Designing a minibinder against HypC

The target is the bacterial hydrogenase assembly protein HypC: MCLAIPGQIQRIEDGDLRTGTVSFAGVTKEVCLALVPEASVGDYVIVHVGFAISQVNEQAAKESLSMIAQLSLDQTNESPRP

The binder starts from this sequence: SQYAYLREKAEEYRNDRAAFEDFIDFIGRKLGAENSPLFKRFKRRFIEFREKFVAGASEAELRREARVVARLMRDVVRAAQ

The two are predicted to dock like this:
């Protein structure tokens, strides 16, 4: 299952290439932000292959992160299944 | 930062040159730029950056090369929009 994990922008640097430090459930990565010039610190983005390709609102991001966390738990716990 | 971004990608693919090239080619396809001369120049310089990083080049040299790669990537993105 290929799920896009949303990340929260923690820092932005405007050099020749717009980049940012983005947190994915506490793990930070450097991400190219050139395709989301309107994004700000605190915003959530969908990242693919090192590029932020879209923004998502905070509630949608939290729901996606919650769903991803639940899938991880389900994979390590074979029961219960409704 | 742009240097941190490029260095992190070079480290991620330190042991797999082919996967690094595939990553770069995916960028070209995502932007619709894979056949552009500008993209090809960007790809060449990004591969060279990785090679220097793996070979243990100095931070000063890597930062200078990273500026070139970042400018090319910026230009590829701008041309694709």
């Amino acid at each position: 299952m290929c799920l896009a994990i949303p990340g929260q922008i923690q820092r932005i640097e405007d050099g020749d290439l717009r980049t940012g430090t983005v947190s994915f459930a506490g793990v930070t990565k450097e991400v190219c932000l050139a395709l989301v010039p309107e994004a700000s610190v605190g915003d959530y983005v969908i990242v693919h292959v090192g590029f932020a390709i879209s923004q998502v609102n905070e509630q949608a991001a939290k729901e996606s992160l919650s769903m991803i966390a639940q899938l991880s738990l389900d994979q390590t716990n074979e029961s219960p299944r409704p | 930062s742009q240097y941190a971004y490029l260095r992190e990608k070079a480290e991620e693919y330190r042991n797999d040159r082919a996967a690094f090239e595939d990553f770069i080619d995916f960028i070209g396809r995502k932007l619709g730029a894979e056949n552009s001369p500008l993209f090809k120049r960007f790809k060449r310089r990004f591969i060279e950056f990785r090679e220097k990083f793996v070979a243990g080049a100095s931070e000063a040299e890597l930062r200078r090369e990273a500026r070139v790669v970042a400018r090319l990537m910026r230009d590829v993105v701008r041309a694709a929009q």

Every structure and binding outcome described here is a computational prediction, not a measurement.

What does A4I/E8D/R71H/M73D do to target engagement? In the starting binder, our first baseline, A4 and E8 rest against target E30, and E8 hydrogen-bonds to its backbone. R71 forms a salt bridge with target D16, and M73 lies against target L17 and F51. Predicted engagement is far weaker, and the design cannot be placed reliably on HypC. Putting a charged aspartate against hydrophobic side chains is a plausible cause, though any of the four mutations could contribute.

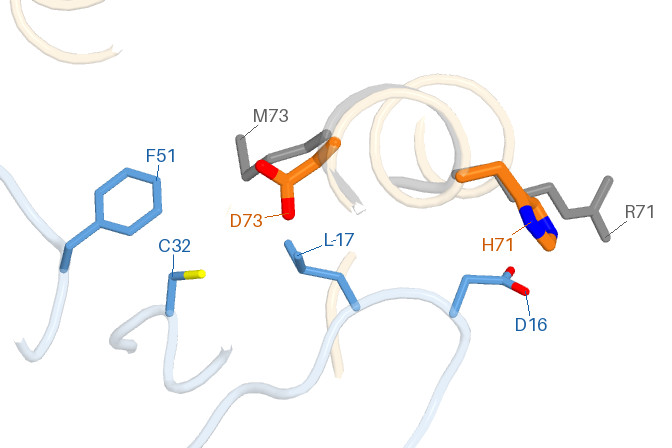
M73D and R71H, overlaid on the baseline pose near target D16, L17, C32 and F51, with old side chains gray, new ones orange and target residues blue. Each close-up shows one of several predicted models, with close polar atoms joined by dashes; a bond that most other predictions lack is treated as absent in the text.

Is E8P worth making alone, replacing the helix 1 glutamate that bonds to the backbone of target E30? Probably not, as binding is predicted to fall. No dependable pose emerges, but proline cannot supply that side-chain hydrogen bond, which may matter in this arrangement of the complex.

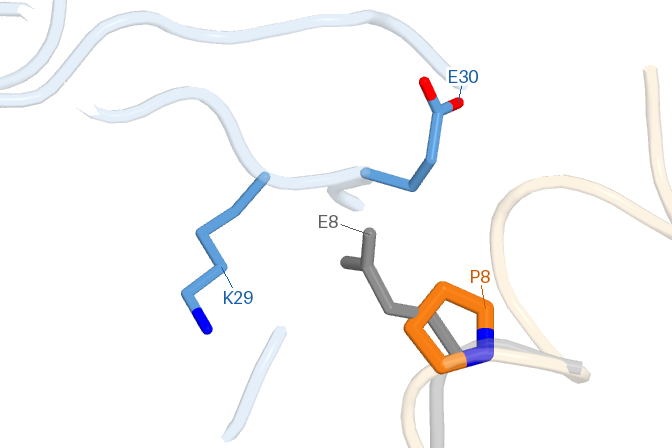
E8P, overlaid on the baseline pose beside target K29 and E30.

Is E8Y/F26Q/R67T/A70N predicted to bind worse than the baseline? Besides E8, it replaces F26, which sits against target H48 and V49, and R67 and A70, which only graze the target loop around D16. Yes, it is predicted to be much worse. With no trustworthy pose, we can only suspect the loss of the E8 bond or the F26 ring.

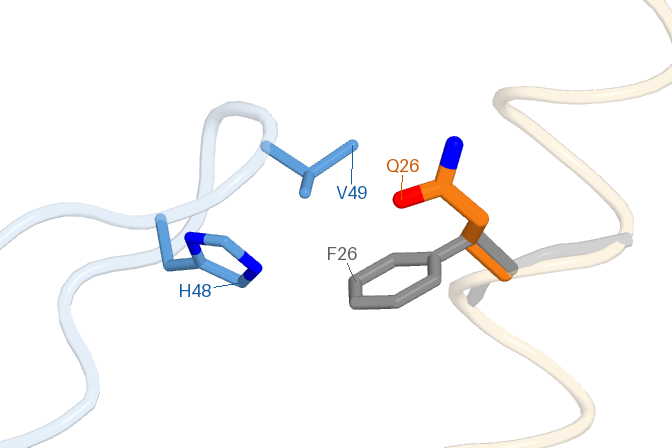
F26Q, overlaid on the baseline pose beside target H48 and V49.

How does Y5I affect engagement? Y5, in helix 1, touches target L17, T19, E30, V31, C32 and G50, and hydrogen-bonds to the G50 backbone. Engagement is predicted to strengthen, and this design becomes the baseline. I5 keeps most of those neighbours, gives up L17 and the hydrogen bond, and adds target F51. The whole pose shifts: binder S1, Q2 and A4 lose some contacts, while K9 now bonds to the backbone of target H48 and V49. The smaller, branched side chain probably lets the helix settle into a better position.

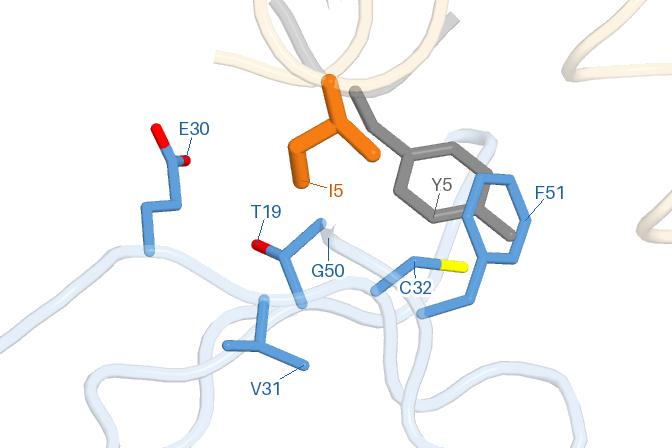
Y5I, with the old binder overlaid on the new pose, among target T19, E30, V31, C32, G50 and F51.

Is Q2Y worthwhile, given that Q2 both touches and hydrogen-bonds to target D16 and L17? Not for binding, where no change is expected, so Q2 stays. Y2 lies against the same residues without the hydrogen bonds, suggesting that the ring's surface roughly makes up for them.

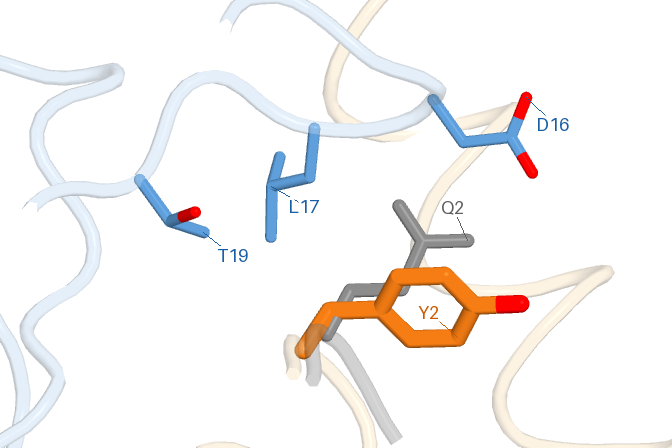
Q2Y beside target D16, L17 and T19.

Is L6F/E8P/K9A/F46M expected to be a poorer binder than the baseline? L6 touches target F51, which F46 only brushes, and E8 now rests on target V49. K9 hydrogen-bonds to target H48 and V49 and also touches F51. No, it is predicted to bind better, and all four mutations enter the baseline. F6 spans target L17 and F51, P8 and A9 both meet V49, and M46 makes no lasting contact. Binder F23 and I27 gain contacts with target V49 and F51 respectively, although Q2 loses its hydrogen bonds.

Broader hydrophobic packing seems to outweigh the lost polar contacts, but no single mutation can take the credit. E8P, unfavorable earlier, may be tolerable here because the shift in pose has already removed the bond from E8 to target E30.

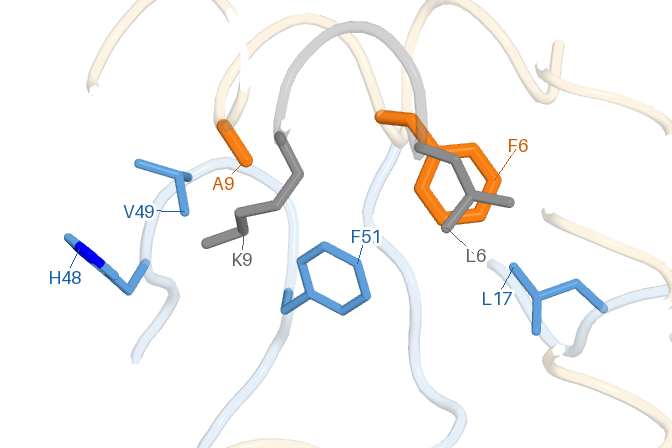
K9A and L6F near target L17, H48, V49 and F51.

What follows for engagement from A4R/F6Y/F26Y/L31A? A4 hardly reaches target E30, F6 covers target L17 and F51, and in helix 2, F26 now meets target I53 while L31 meets target L35. Predicted engagement weakens, so the baseline stands. R4 reaches E30 and Y26 keeps I53, but Y6 loses L17 and A31 scarcely reaches L35. Binder K30 also leaves L35, and A70 leaves L17. Thinner packing around these two target leucines may explain the decline.

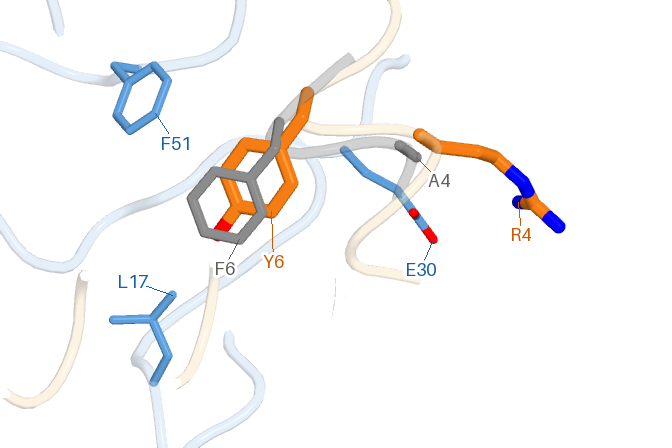
F6Y and A4R near target L17, E30 and F51.

Would I5L/F23L/F26Y/K30N pay off? I5 sits on the target strands at T19 and E30 to C32, F23 covers target H48, V49 and F51, and F26 meets target I53. Binder K30 touches target L35 and bonds to the I53 backbone. Probably not, since modelled binding drops. L5 and Y26 keep their predecessors' partners, but L23 retains only V49 and N30 loses the backbone bond. The shorter side chains at 23 and 30 are likely suspects, though binder F6 and A70 also lose target L17.

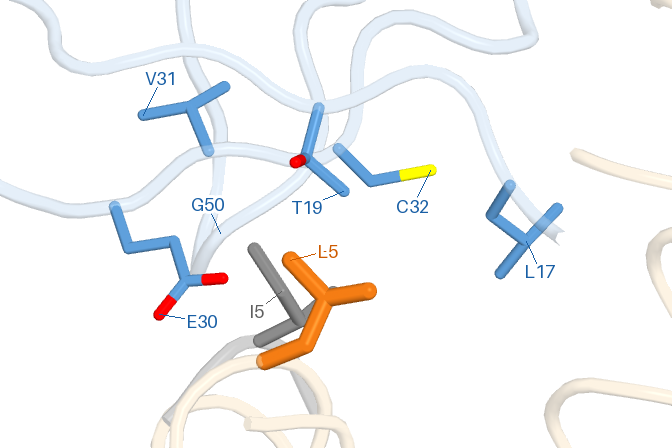
I5L among target L17, T19, E30, V31, C32 and G50.

Does E12V/F26I/R74Q/V77F fall below the baseline? E12 touches target V49, F26 touches target I53, R74 forms a salt bridge with target D16, and V77 skims target A34. Yes, predicted binding is far worse. V12 keeps V49, and F77 gains packing against target A34 and P37. However, I26 has no stable contact, and Q74 trades the salt bridge for a bond to the D16 backbone. The added packing apparently cannot offset losing the charge pair and the aromatic contact.

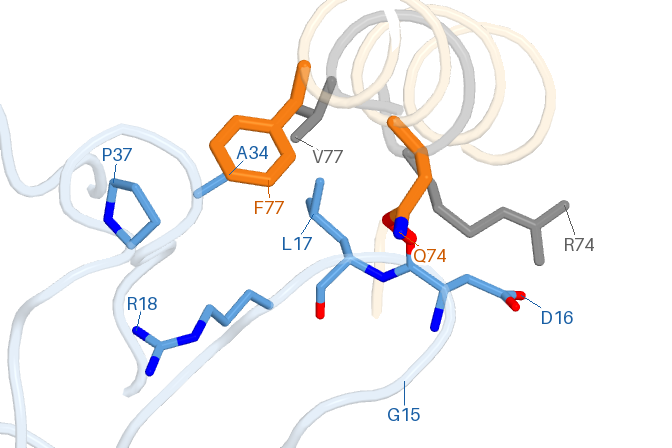
R74Q and V77F near target D16, L17, A34 and P37.

What does Q2Y do to engagement in the present baseline, where Q2 has no persistent target contact? Stronger engagement is predicted, and Y2 joins the baseline. The tyrosine lies against target D16 and L17 and hydrogen-bonds to their backbones, while binder F6 lets go of L17. Earlier, this mutation displaced a glutamine that was already bonded to the loop. Here it replaces an idle one and makes bonds of its own, which probably explains the difference.

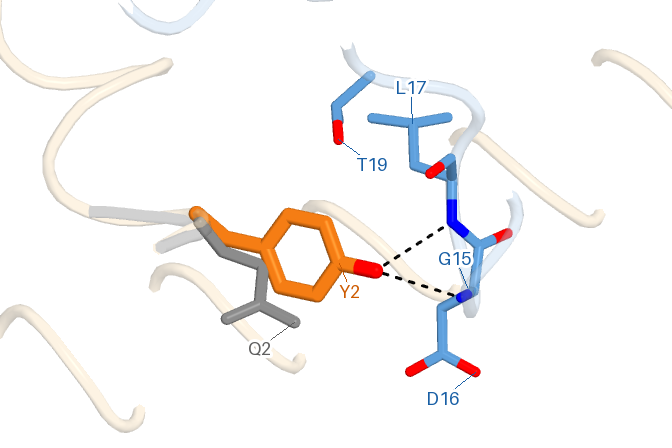
Q2Y beside target G15, D16, L17 and T19.

Is there anything to gain from A19G, at a helix 2 position with no regular target contact? No change in binding is expected, and the mutation is left out. G19 likewise stays clear of HypC, and any added flexibility seems to matter little.

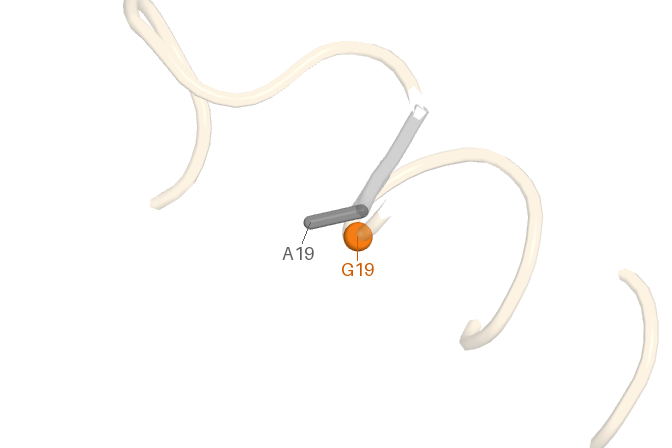
A19G, with no target residue close enough to show.

Is F49M, which replaces a helix 3 ring lying outside the interface, worse than the baseline? No, predicted binding is comparable, and the baseline is kept. M49 also stays off the target. Binder F6 regains target L17, without evident benefit.

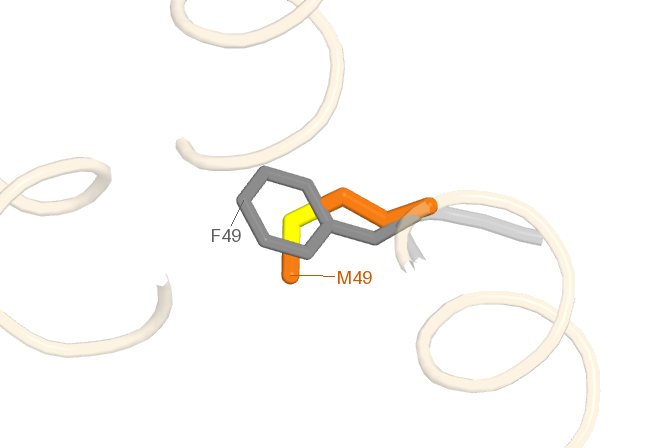
F49M, with no target residue in range.

How does engagement respond to I24V, in helix 2, where I24 has no consistent target partner? It is predicted to stay about the same, so I24 remains. V24 has no partner either, and trimming a carbon here presumably leaves the binding face intact.

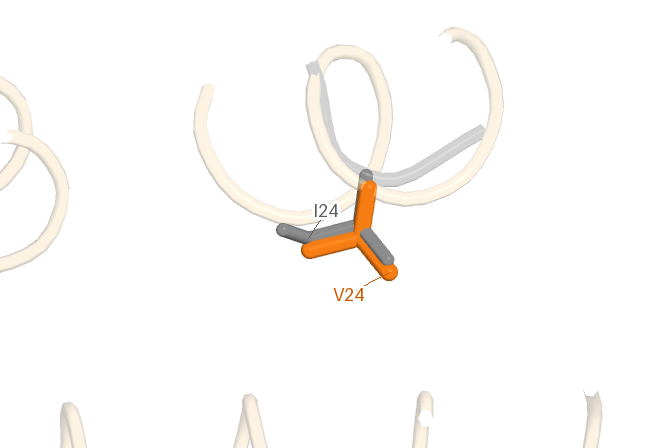
I24V, with no target residue nearby.

Is L38A worth adopting, at another helix 3 position away from the interface? Not for binding, which is computed to be much the same. A38 also makes no sustained contact, so side-chain size here appears unimportant to the interface.

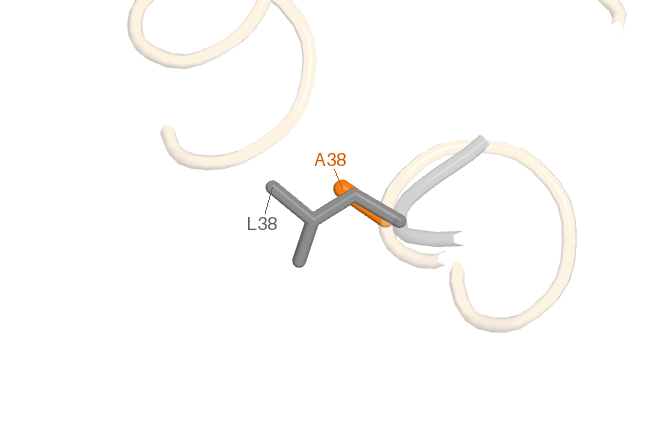
L38A, too far from the target for any of its residues to appear.

Is Y2S/E12I/F26H/M73Q predicted to bind less well than the baseline? Y2 grips target D16 and L17, E12 touches target V49, F26 touches target I53, and M73, in helix 4, nestles among target L17, C32 and F51. Yes, by a large predicted margin. I12 keeps V49, but S2 loses the backbone bonds, H26 disengages, and Q73 retains only L17. Binder P8 and A9 also leave V49. Smaller or more polar residues probably fit these largely hydrophobic sites poorly, though their separate costs are unknown.

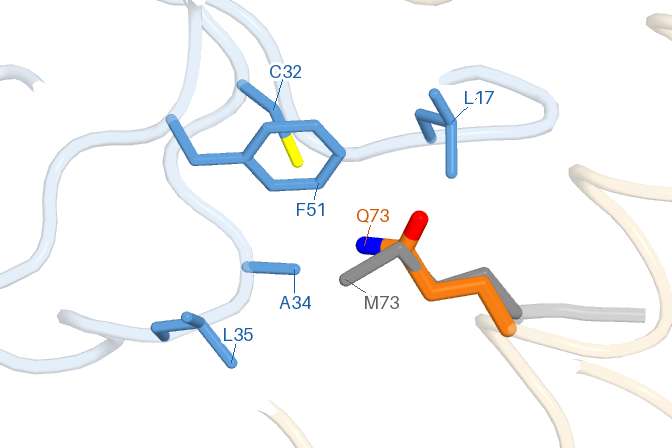
M73Q among target L17, C32, A34, L35 and F51.

What is the consequence of A9D/L31Y/R71H/R74Y for engagement? A9 meets target V49, L31 meets target L35, and R71 just brushes target D16, the salt-bridge partner of R74. Engagement is predicted to be much weaker. Y31 adds bonds to the backbone of target A34 and L35, and H71 remains marginal. Y74 lies against target D16 and L17 without the salt bridge, D9 puts a charge against V49, and binder Y2 and K30 lose their backbone bonds. These changes likely outweigh what Y31 adds.

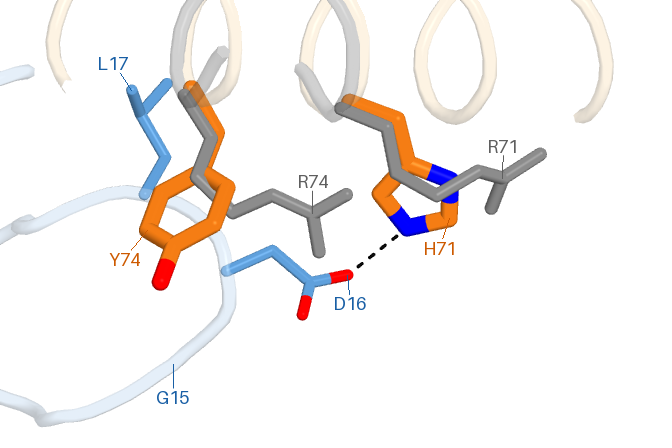
R74Y and R71H beside target G15, D16 and L17.

Is V68I worthwhile, given that V68, in helix 4, makes no stable contact with HypC? Expected binding is unchanged, so V68 stays. I68 remains outside the interface, and although binder R71 gains a salt bridge to target D16, it brings no clear advantage.

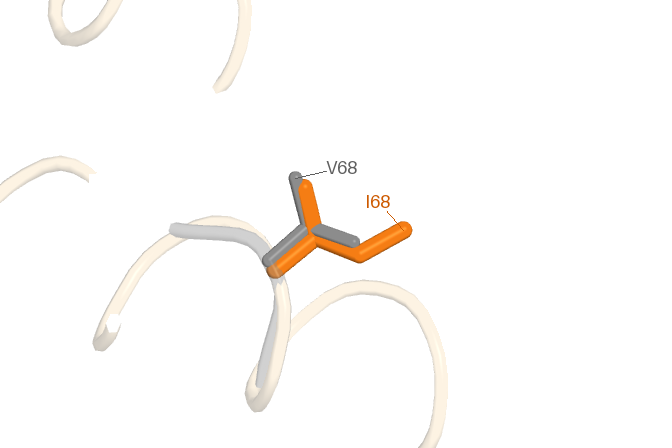
V68I, with no target residue near enough to draw.

Is E48L, at a helix 3 position that does not engage the target, expected to bind worse than the baseline? No, the two are predicted to be comparable, and the baseline holds. L48 finds no target partner. The salt bridge from binder R71 appears again, perhaps adding little because R74 already pairs with target D16.

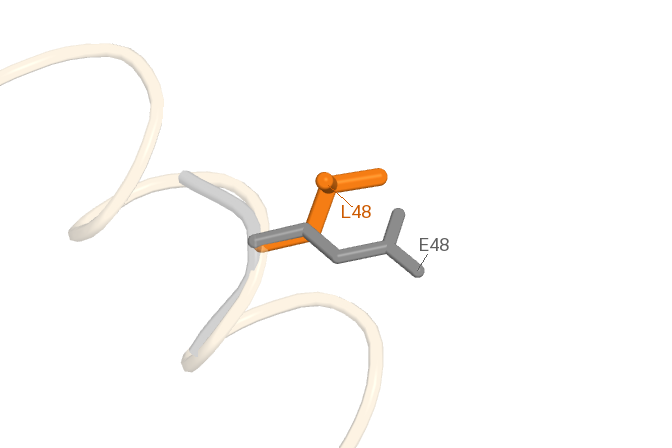
E48L, with no target residue in its vicinity.

The best design overall carries Q2Y/Y5I/L6F/E8P/K9A/F46M. It has a confidently modelled interface and is predicted to bind far better than the starting binder.

Its sequence is: SYYAIFRPAAEEYRNDRAAFEDFIDFIGRKLGAENSPLFKRFKRRMIEFREKFVAGASEAELRREARVVARLMRDVVRAAQ

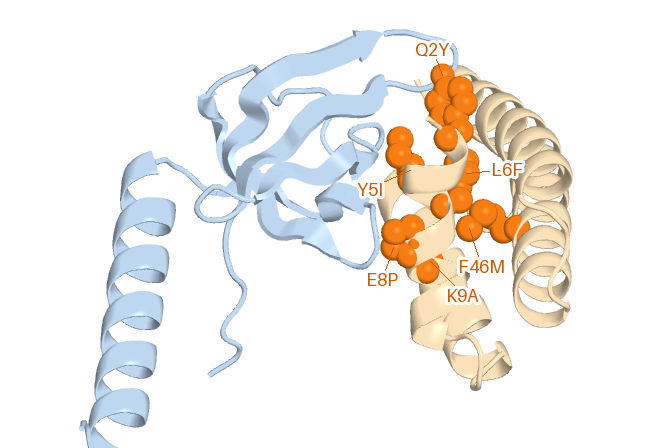
The final complex, with the target pale blue, the binder pale orange and side chains that differ from the start as orange spheres.

Against HypC, the predictions favor a mostly hydrophobic face supported by polar anchors. In binder helix 1, they favor isoleucine at 5 against the target strands at T19 and E30 to C32, and tyrosine at 2 where it can bond to the backbone of target D16 and L17. Each is supported by a single mutation. Phenylalanine at 6 on target F51, and small nonpolar residues at 8 and 9 on target V49, are supported only as a group.

In helices 2 and 4, the predictions favor keeping F23 over target H48, V49 and F51, F26 on target I53, and I27, K30 and L31 around target L35, with K30 also reaching the I53 backbone. They likewise favor M73 among target L17, C32 and F51, and a positive R74 opposite target D16. Designs that replace F26, put a polar residue at 73 or remove the charge at 74 all have weaker predicted binding, so these changes look best avoided, although none is tested alone. Single mutations away from the interface make little predicted difference, while an interface mutation that does nothing in one baseline can deserve another try once the surrounding contacts change.